# Tuning a helical minibinder against RhaS

The target was RhaS, a helix-turn-helix transcriptional activator from Marinomonas spartinae, possibly represented here by just one domain. The binder was a 74-residue miniprotein. Every structure was predicted and every outcome inferred from those models, with nothing measured.

Target sequence: MGEGSVRVNQVPAVLTLPPVWQVSQVMSQTIMLVKRYIEENYRESINLDSLGGLVGLTRYSLAKQFRQQVGVSPYQYVCLVRIKNAQSLMKQGERPTDIASAVGFFDQSHLAKHFKRLCGVTPSQYREQFCKHV

Starting binder: NRSIKEQVKELMQLLEKNPKDFLEAAEFLADELEMQGGPDNWIRKSFYRIIRLAKAGNFEEVREQLKQILKALQ

Folding the sequences together gives this model.
């Protein structure tokens, strides 16, 4: 009885981004390191001037290469990682008011805006459809 | 982080050199402004408009809008 989960396919990051496996075929070691850094540090403010310094690129050159190889800008990728982790926290029963700051968004309204943009549904709709649903 | 005024000046220089690179840099700045959170402000709204104009190829109006932002940031 999986009829209630038909809308799950409108949420996957893979459909709104180039397939990760296709991007990684052309992904330089430099961009892989930045991508991993974002994945490990998404809760904090991400400063591309600092990241560029670590890999020997200006912030502009880093952003351009990242978008070419990953398919989205570094900040868009930070947002994607934050939303993916917000979904995980929702499934664990975390309170909506605590999730935004826990994953690095400014507030719940900021999280909701990006959640709707990336997932196609509001956080409340997501919780109703995919969290605590039996 | 560099001030928004300095970033807008850099964008104006880039527009003159390479409009395609301008669009990428403008989208990056818009993403950065969006990641700050909070209510939409006049700068965010201006960059939504600038990106729309740039995608339409209307770089004369883009230049005018950037000048208006710099004037307002004085």
């Amino acid at each position: 009885m999986g009829e209630g989960s038909v809308r799950v396919n409108q949420v996957p990051a893979v459909l709104t981004l180039p397939p990760v496996w296709q991007v990684s075929q052309v992904m330089s070691q430099t961009i892989m390191l930045v991508k991993r850094y974002i994945e490990e540090n998404y809760r904090e403010s991400i400063n591309l001037d600092s990241l560029g310094g670590l890999v020997g690129l200006t912030r502009y050159s880093l952003a351009k290469q990242f978008r070419q190889q990953v398919g989205v800008s570094p900040y868009q990728y930070v947002c994607l990682v934050r939303i993916k982790n917000a979904q995980s926290l929702m499934k664990q029963g975390e309170r909506p008011t605590d999730i935004a700051s826990a994953v690095g968004f400014f507030d719940q309204s900021h999280l909701a805006k990006h959640f709707k943009r990336l997932c196609g549904v509001t956080p409340s709709q997501y919780r109703e459809q995919f969290c605590k649903h039996v | 982080n560099r001030s928004i005024k300095e970033q807008v000046k850099e964008l104006m220089q880039l527009l003159e050199k390479n409009p395609k690179d301008f669009l990428e840099a403008a989208e990056f700045l818009a993403d950065e402004l969006e990641m700050q959170g909070g209510p939409d402000n006049w700068i965010r709204k201006s960059f939504y408009r600038i990106i729309r104009l740039a995608k339409a190829g209307n770089f004369e109006e883009v230049r005018e809008q950037l000048k208006q932002i710099l004037k307002a940031l004085q």

The binder made most of its contacts through helix 2. At one end, its D21 formed a salt bridge with target K64, while A25 and F28 rested on target Y60 and A63. In the middle, binder D31 hydrogen-bonded to target S73, E32 paired with target R59, and both lay against target Y75. Further along, binder E34 met target H110, K113 and H114, and M35 covered target Y75 and C79. Outside this helix, binder Q7 hydrogen-bonded to target R59, with the like-charged R2 nearby.

Each trial mutated the binder and was compared with the parent sequence, the best design up to that point.

## Trial 1: L14Y and E27I

L14->Y and E27->I together scored level with the parent sequence, which was retained. In helix 1, the tyrosine lay against target Y60, which leucine had only grazed. Position 27 in helix 2 had no persistent partner before or after. Binder F28 and M35 picked up target Y60 and V78, respectively, but D31 lost its hydrogen bond to target S73, so gains and losses may have cancelled.

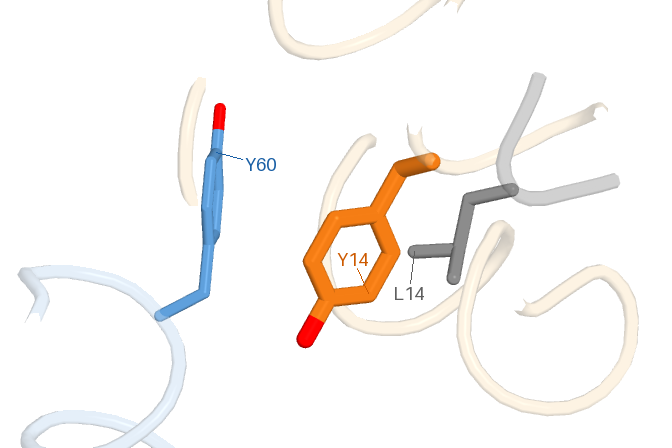
L14->Y beside target Y60, with the old side chain in gray, the new one in orange and the target's residues in blue. The close-ups each come from a single predicted structure, whose polar contacts are dashed; the discussion ignores those that don't recur across predictions.

## Trial 2: M35Q

M35->Q scored below the parent sequence and was dropped. The methionine had rested on target Y75 and C79, and with glutamine the binder could not be placed reliably. The side chains are similar in length, so the likely problem was putting a polar amide against a largely nonpolar patch.

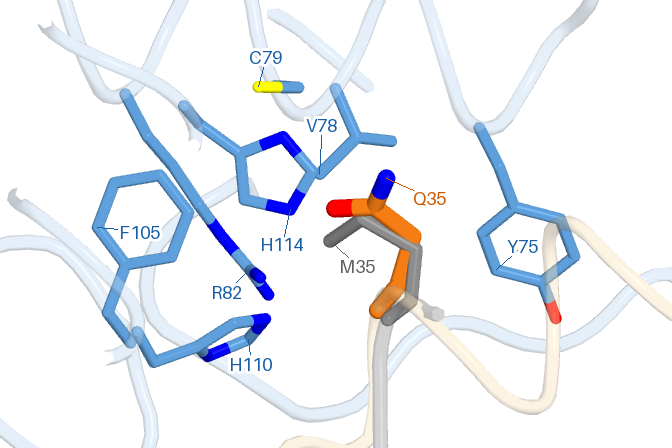
M35->Q with target Y75, V78, C79 and R82 among the surrounding residues.

## Trial 3: F28R

With F28->R, the design scored far below the parent sequence. The ring had sat on target A63, midway along the binder's helix 2, and the mutant had no dependable docking geometry. Arginine probably failed both to replace that nonpolar contact and to suit a surface already bearing R59 and K64. Phenylalanine stayed.

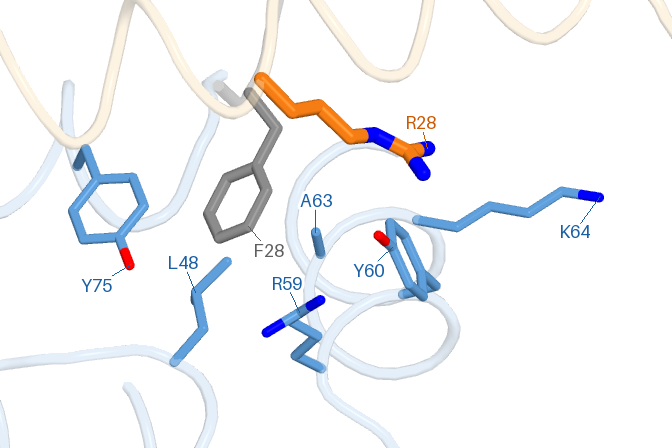
F28->R near target L48, R59, Y60, A63, K64 and Y75.

## Trial 4: E24D

E24->D scored about the same as the parent sequence and was not adopted. Both acids made only glancing contact with target K64. Shortening this peripheral helix 2 side chain while keeping its charge apparently changed little.

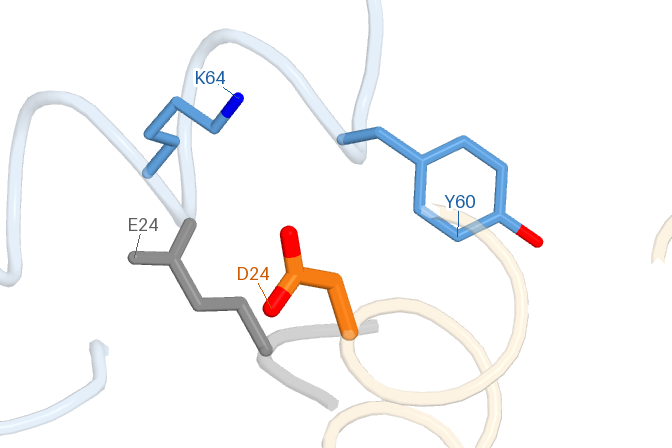
E24->D next to target Y60 and K64.

## Trial 5: D31M and G37A

The pair D31->M and G37->A scored far below the parent sequence and was discarded. Binder D31 had hydrogen-bonded to target S73 and leaned on Y75, while G37, in the loop after helix 2, had skimmed target F106 and H110. No convincing complex was predicted for the mutant. Methionine cannot reproduce a carboxylate's hydrogen bonding, and alanine restricts a loop more than glycine does, so either could have been responsible.

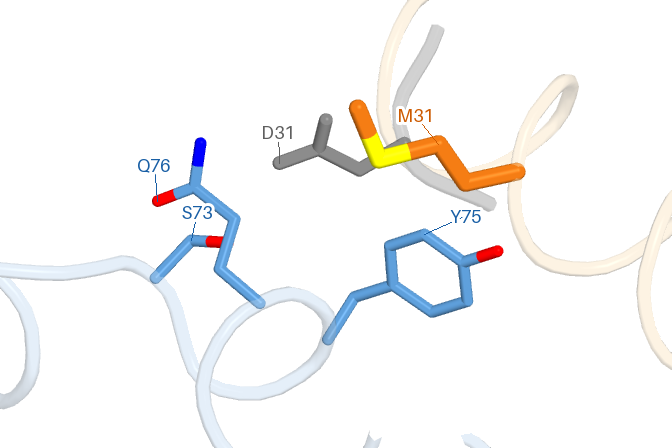
D31->M facing target S73, Y75 and Q76.

## Trial 6: A25F

A25->F scored above the parent sequence and took its place. The helix 2 residue still contacted target Y60, but now with an aromatic ring instead of a methyl group. Broader coverage of the tyrosine is a plausible explanation, since the partner itself had not changed.

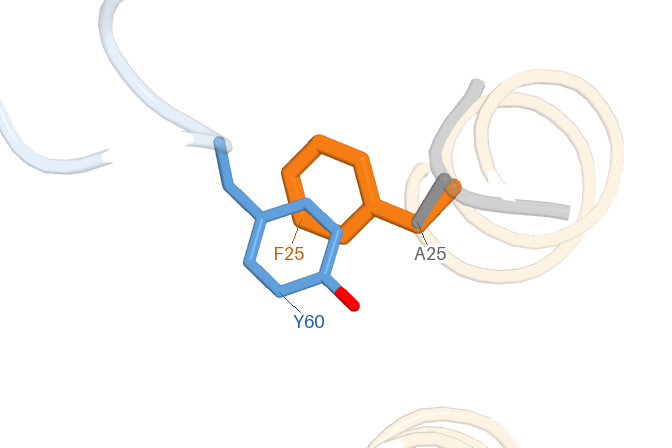
A25->F against target Y60.

## Trial 7: E24N and F28Y

Combining E24->N with F28->Y gave a design that scored below the parent sequence, and neither was kept. Asparagine gave up the glutamate's slight contact with target K64 and R67. In this parent, F28 touched target A63, K64, R67 and S73, whereas tyrosine retained only A63. The added hydroxyl may have unseated the ring, although the lost charge at position 24 could also have mattered.

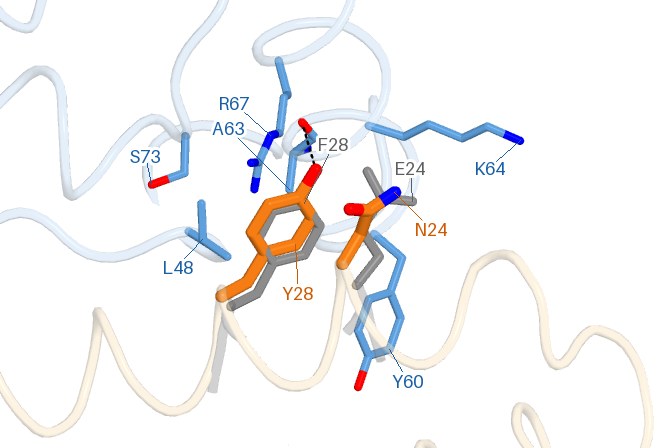
F28->Y and E24->N with target L48, Y60, A63, K64, R67 and S73.

## Trial 8: E24Y and D40N

E24->Y with D40->N scored far below the parent sequence, which stood. Y24 settled against target K64, while loop residue 40 lost its marginal contact with target K113. Binder F25 also reached target A63, and F28 reached L48 and P74, so new packing did not guarantee a better design. Both mutations removed an acid near a basic target residue, which may have weakened the predicted attraction, but their effects could not be separated.

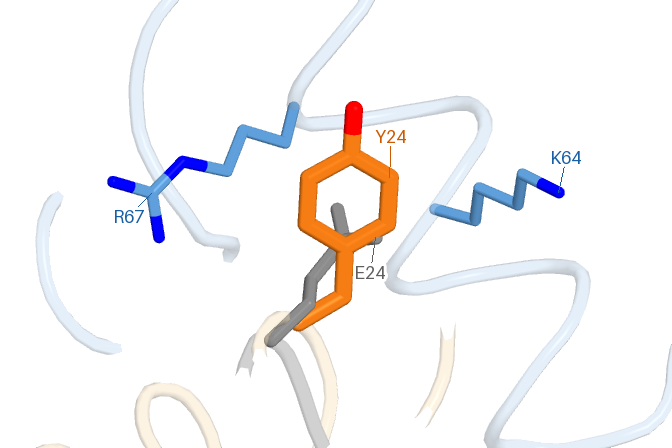
E24->Y beside target K64 and R67.

## Trial 9: F25V

F25->V scored below the parent sequence and was set aside. Valine still touched target Y60, but binder F28 moved off target S73 and onto L48, R59 and Y75. The salt bridges from binder D21 to target K64 and from binder E27 to target R67 disappeared. Valine branches close to the backbone and suits helices poorly, which may have disturbed how helix 2 sat.

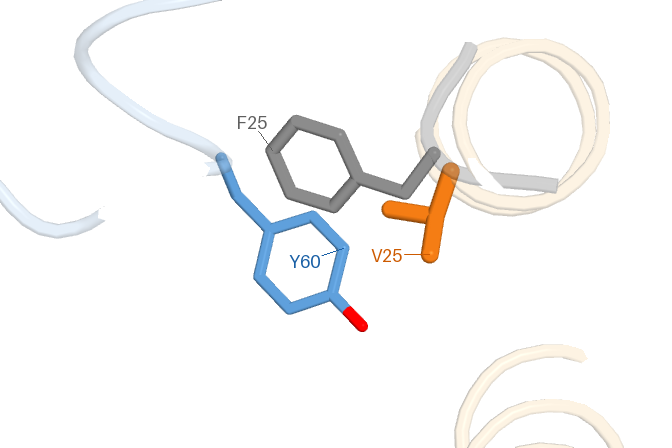
F25->V at target Y60.

## Trial 10: E32N

After E32->N, the design scored far below the parent sequence. The glutamate lay on target Y75 in this parent, and in the starting model it had also hydrogen-bonded to that residue and paired with target R59. The mutant's position on the target was uncertain. Asparagine is shorter, neutral and less favorable in a helix, and any of these differences could have hurt. E32 remained.

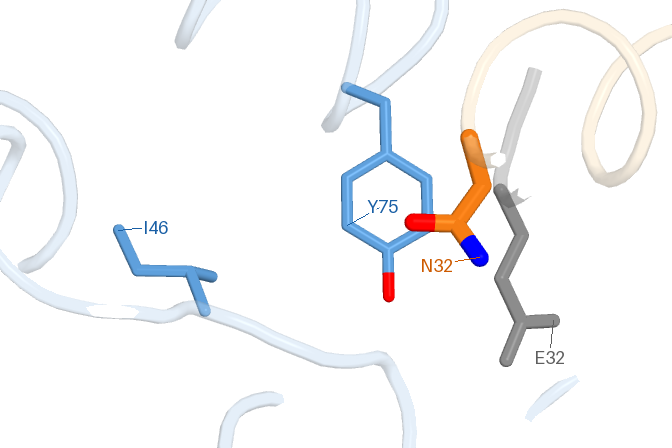
E32->N with target I46 and Y75.

## Trial 11: Q7N and L29D

Q7->N and L29->D jointly scored above the parent sequence, and both were carried forward. In helix 1, N7 hydrogen-bonded to target R59, which the glutamine had merely rested against in this parent. In helix 2, L29 had lacked a consistent partner, but D29 formed a salt bridge with target R59 and both hydrogen-bonded to and lay against Y60. Binder E10 also met target Y60, and E24 replaced E27 as the partner of target R67. Polar groups seemed well suited to the R59 and Y60 patch, though this trial could not divide the credit.

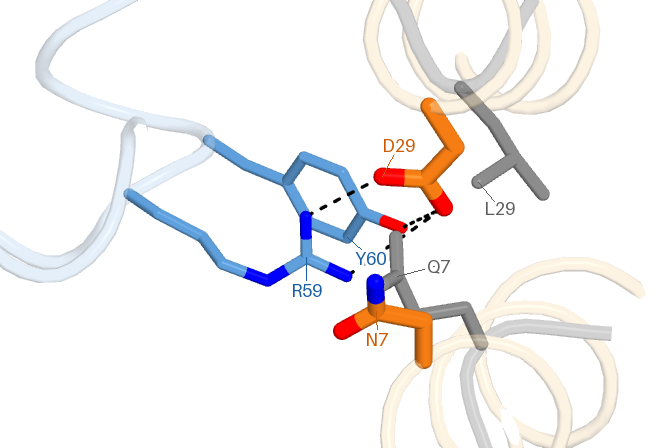
Q7->N and L29->D around target R59 and Y60.

## Trial 12: D29A

D29->A scored below the new parent sequence and was rejected. Alanine kept none of the aspartate's interactions with target R59 and Y60. Binder D21 found Y60 instead, and R2 drew away from target D49 and R59. With N7 still present, the decline suggested that the aspartate made a contribution of its own.

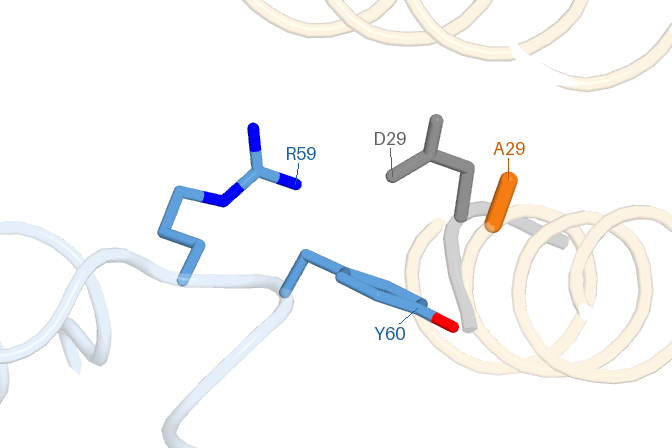
D29->A opposite target R59 and Y60.

## Trial 13: F25A

The reversion F25->A scored on a par with the parent sequence, so phenylalanine was left in place. Alanine kept contact with target Y60 but lost K64, and binder F28 traded target K64, R67 and S73 for L48, R59 and P74. The ring that had helped in trial 6 now looked dispensable, perhaps because D29 also held Y60. That alanine was tolerated also hinted that valine's earlier problem was shape rather than size, although the backgrounds differed.

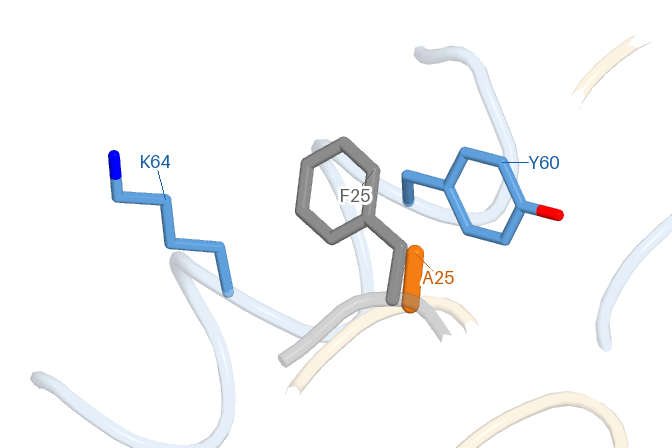
F25->A with target Y60 and K64.

## Trial 14: F25H and D31E

Made together, F25->H and D31->E scored much like the parent sequence and were not taken up. Histidine stayed on target Y60 but no longer touched K64. E31 preserved the aspartate's hydrogen bond to target S73 and its contact with Y75. Nearby, binder E34 gained a hydrogen bond to target H110 and lost its packing on H114. The mutations could have been individually neutral or could have offset each other.

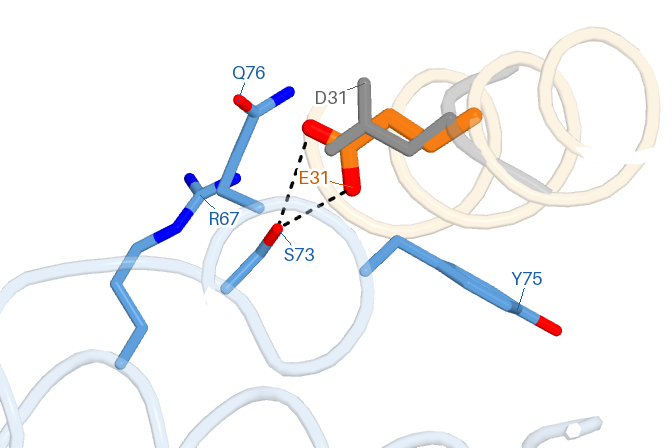
D31->E near target R67, S73, Y75 and Q76.

## Trial 15: D29G

D29->G scored below the parent sequence, and aspartate was kept. As with alanine, the position's links to target R59 and Y60 vanished. Binder M35 also left target C79, R2 left target D49, and the salt bridge to target R67 passed from E24 back to E27. Glycine may have loosened the helix, but the missing carboxylate was the simplest explanation for both substitutions.

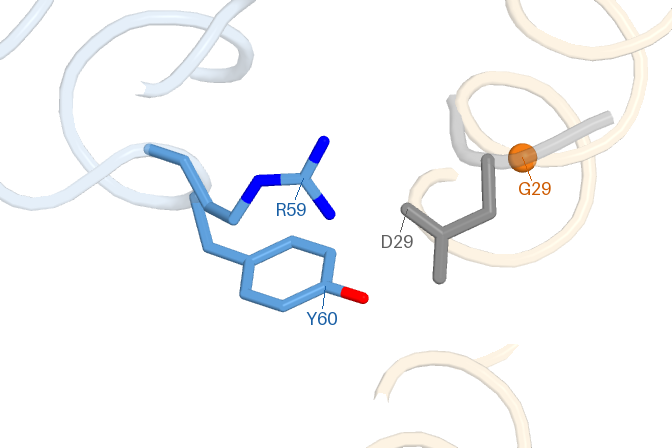
D29->G beside target R59 and Y60.

## Trial 16: L11M and E34Q

L11->M plus E34->Q scored far below the parent sequence and went no further. Residue 11, in helix 1, only brushed target Y60 in either form. Q34 had backbone hydrogen bonds with target H110 and H114 but lacked the glutamate's salt bridge to K113. Binder M35 gained a backbone hydrogen bond with target H110, while N7 lost its bond to target R59. The missing charge was the more obvious suspect, but an effect of M11 on helix 1 could not be excluded.

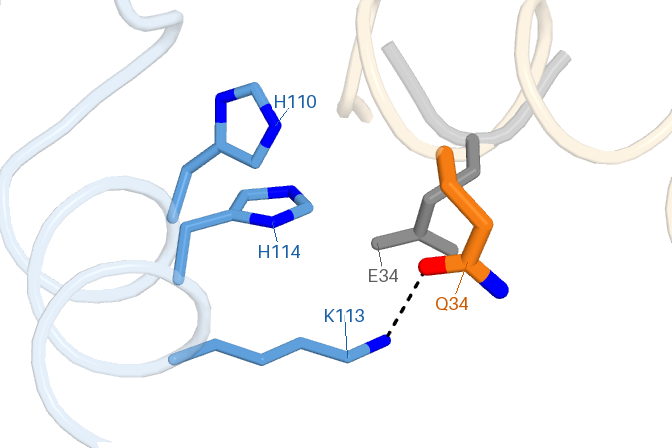
E34->Q among target H110, K113 and H114.

## Trial 17: D31E

On its own, D31->E scored above the parent sequence and replaced it. The longer acid kept target S73 and Y75 and added a hydrogen bond to Q76. Binder E32 gained a hydrogen bond to the backbone of target L48, and E34 gained one to target H110 while giving up its packing on H114. The extra methylene probably let the carboxylate reach further without sacrificing its old partners. In hindsight, H25 may have masked this benefit in trial 14.

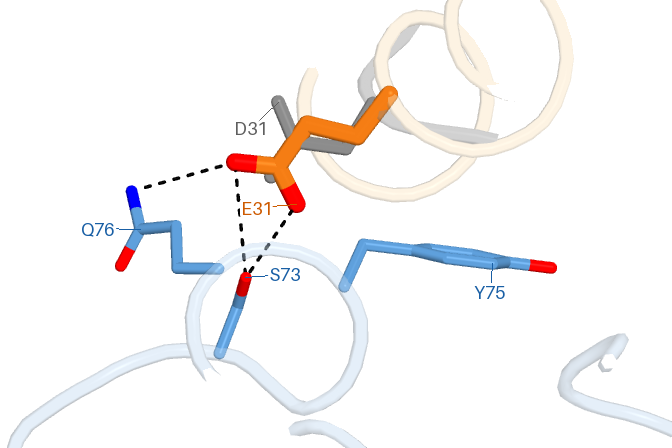
D31->E with target S73, Y75 and Q76.

## Trial 18: E24Q and E34L

The combination of E24->Q and E34->L scored far below the parent sequence and was not retained. Q24 lay on target S73 instead of near K64 and R67. L34 made nonpolar contact with target F106 and H110, in place of the hydrogen bonds to H110 and H114 and the salt bridge to K113. Binder D21 and F25 both lost target K64. Removing acids at opposite ends of the contact surface may have let the helix shift, but neither mutation was tested alone.

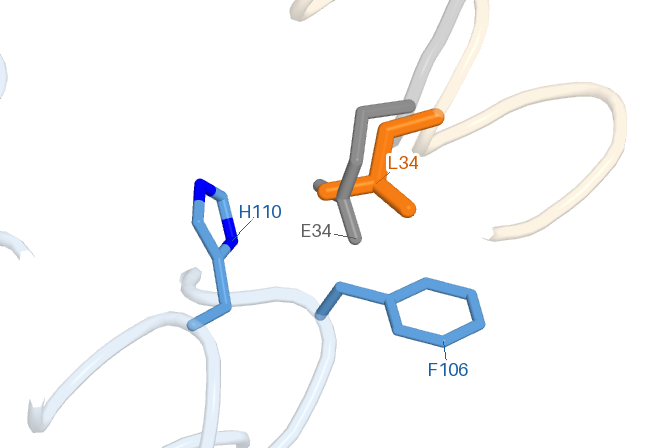
E34->L near target F106 and H110, with the old binder superposed on the new pose.

## The final design and what RhaS asks of a binder

The best design came from trial 17 and carried Q7->N, A25->F, L29->D and D31->E. It scored far above the starting design, and its interface was predicted with confidence.

Final binder: NRSIKENVKELMQLLEKNPKDFLEFAEFDAEELEMQGGPDNWIRKSFYRIIRLAKAGNFEEVREQLKQILKALQ

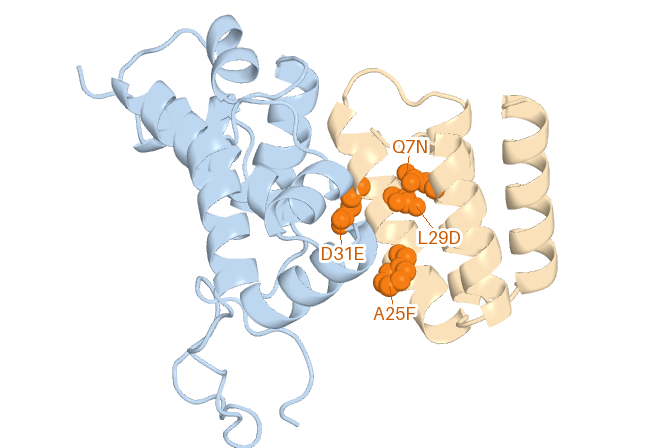
The whole final complex, with the target in pale blue, the binder in pale orange and the side chains that differ from the start as orange spheres.

The predictions favored a helix that combines well-placed acids with a few nonpolar anchors. Binder F28 over target A63 and M35 over target Y75 and C79 supplied the anchors, and a charged or polar replacement was disfavored at each. At position 25, phenylalanine suited target Y60 and valine did not, though alanine sufficed once N7 and D29 were present.

The acids needed the right reach. The models preferred aspartate at binder position 29 for target R59 and Y60, glutamate at 31 for target S73 and Q76, and glutamate at 32 for target R59, Y75 and the L48 backbone. N7 added a hydrogen bond to target R59, but its benefit was never isolated. Binder E34, facing target H110, K113 and H114, and an acid at 24, near target K64 and R67, also looked worth keeping, although they were neutralized only in double mutants.

Above all, the predictions argued against removing negative charge near this target's basic residues, even in exchange for new nonpolar packing.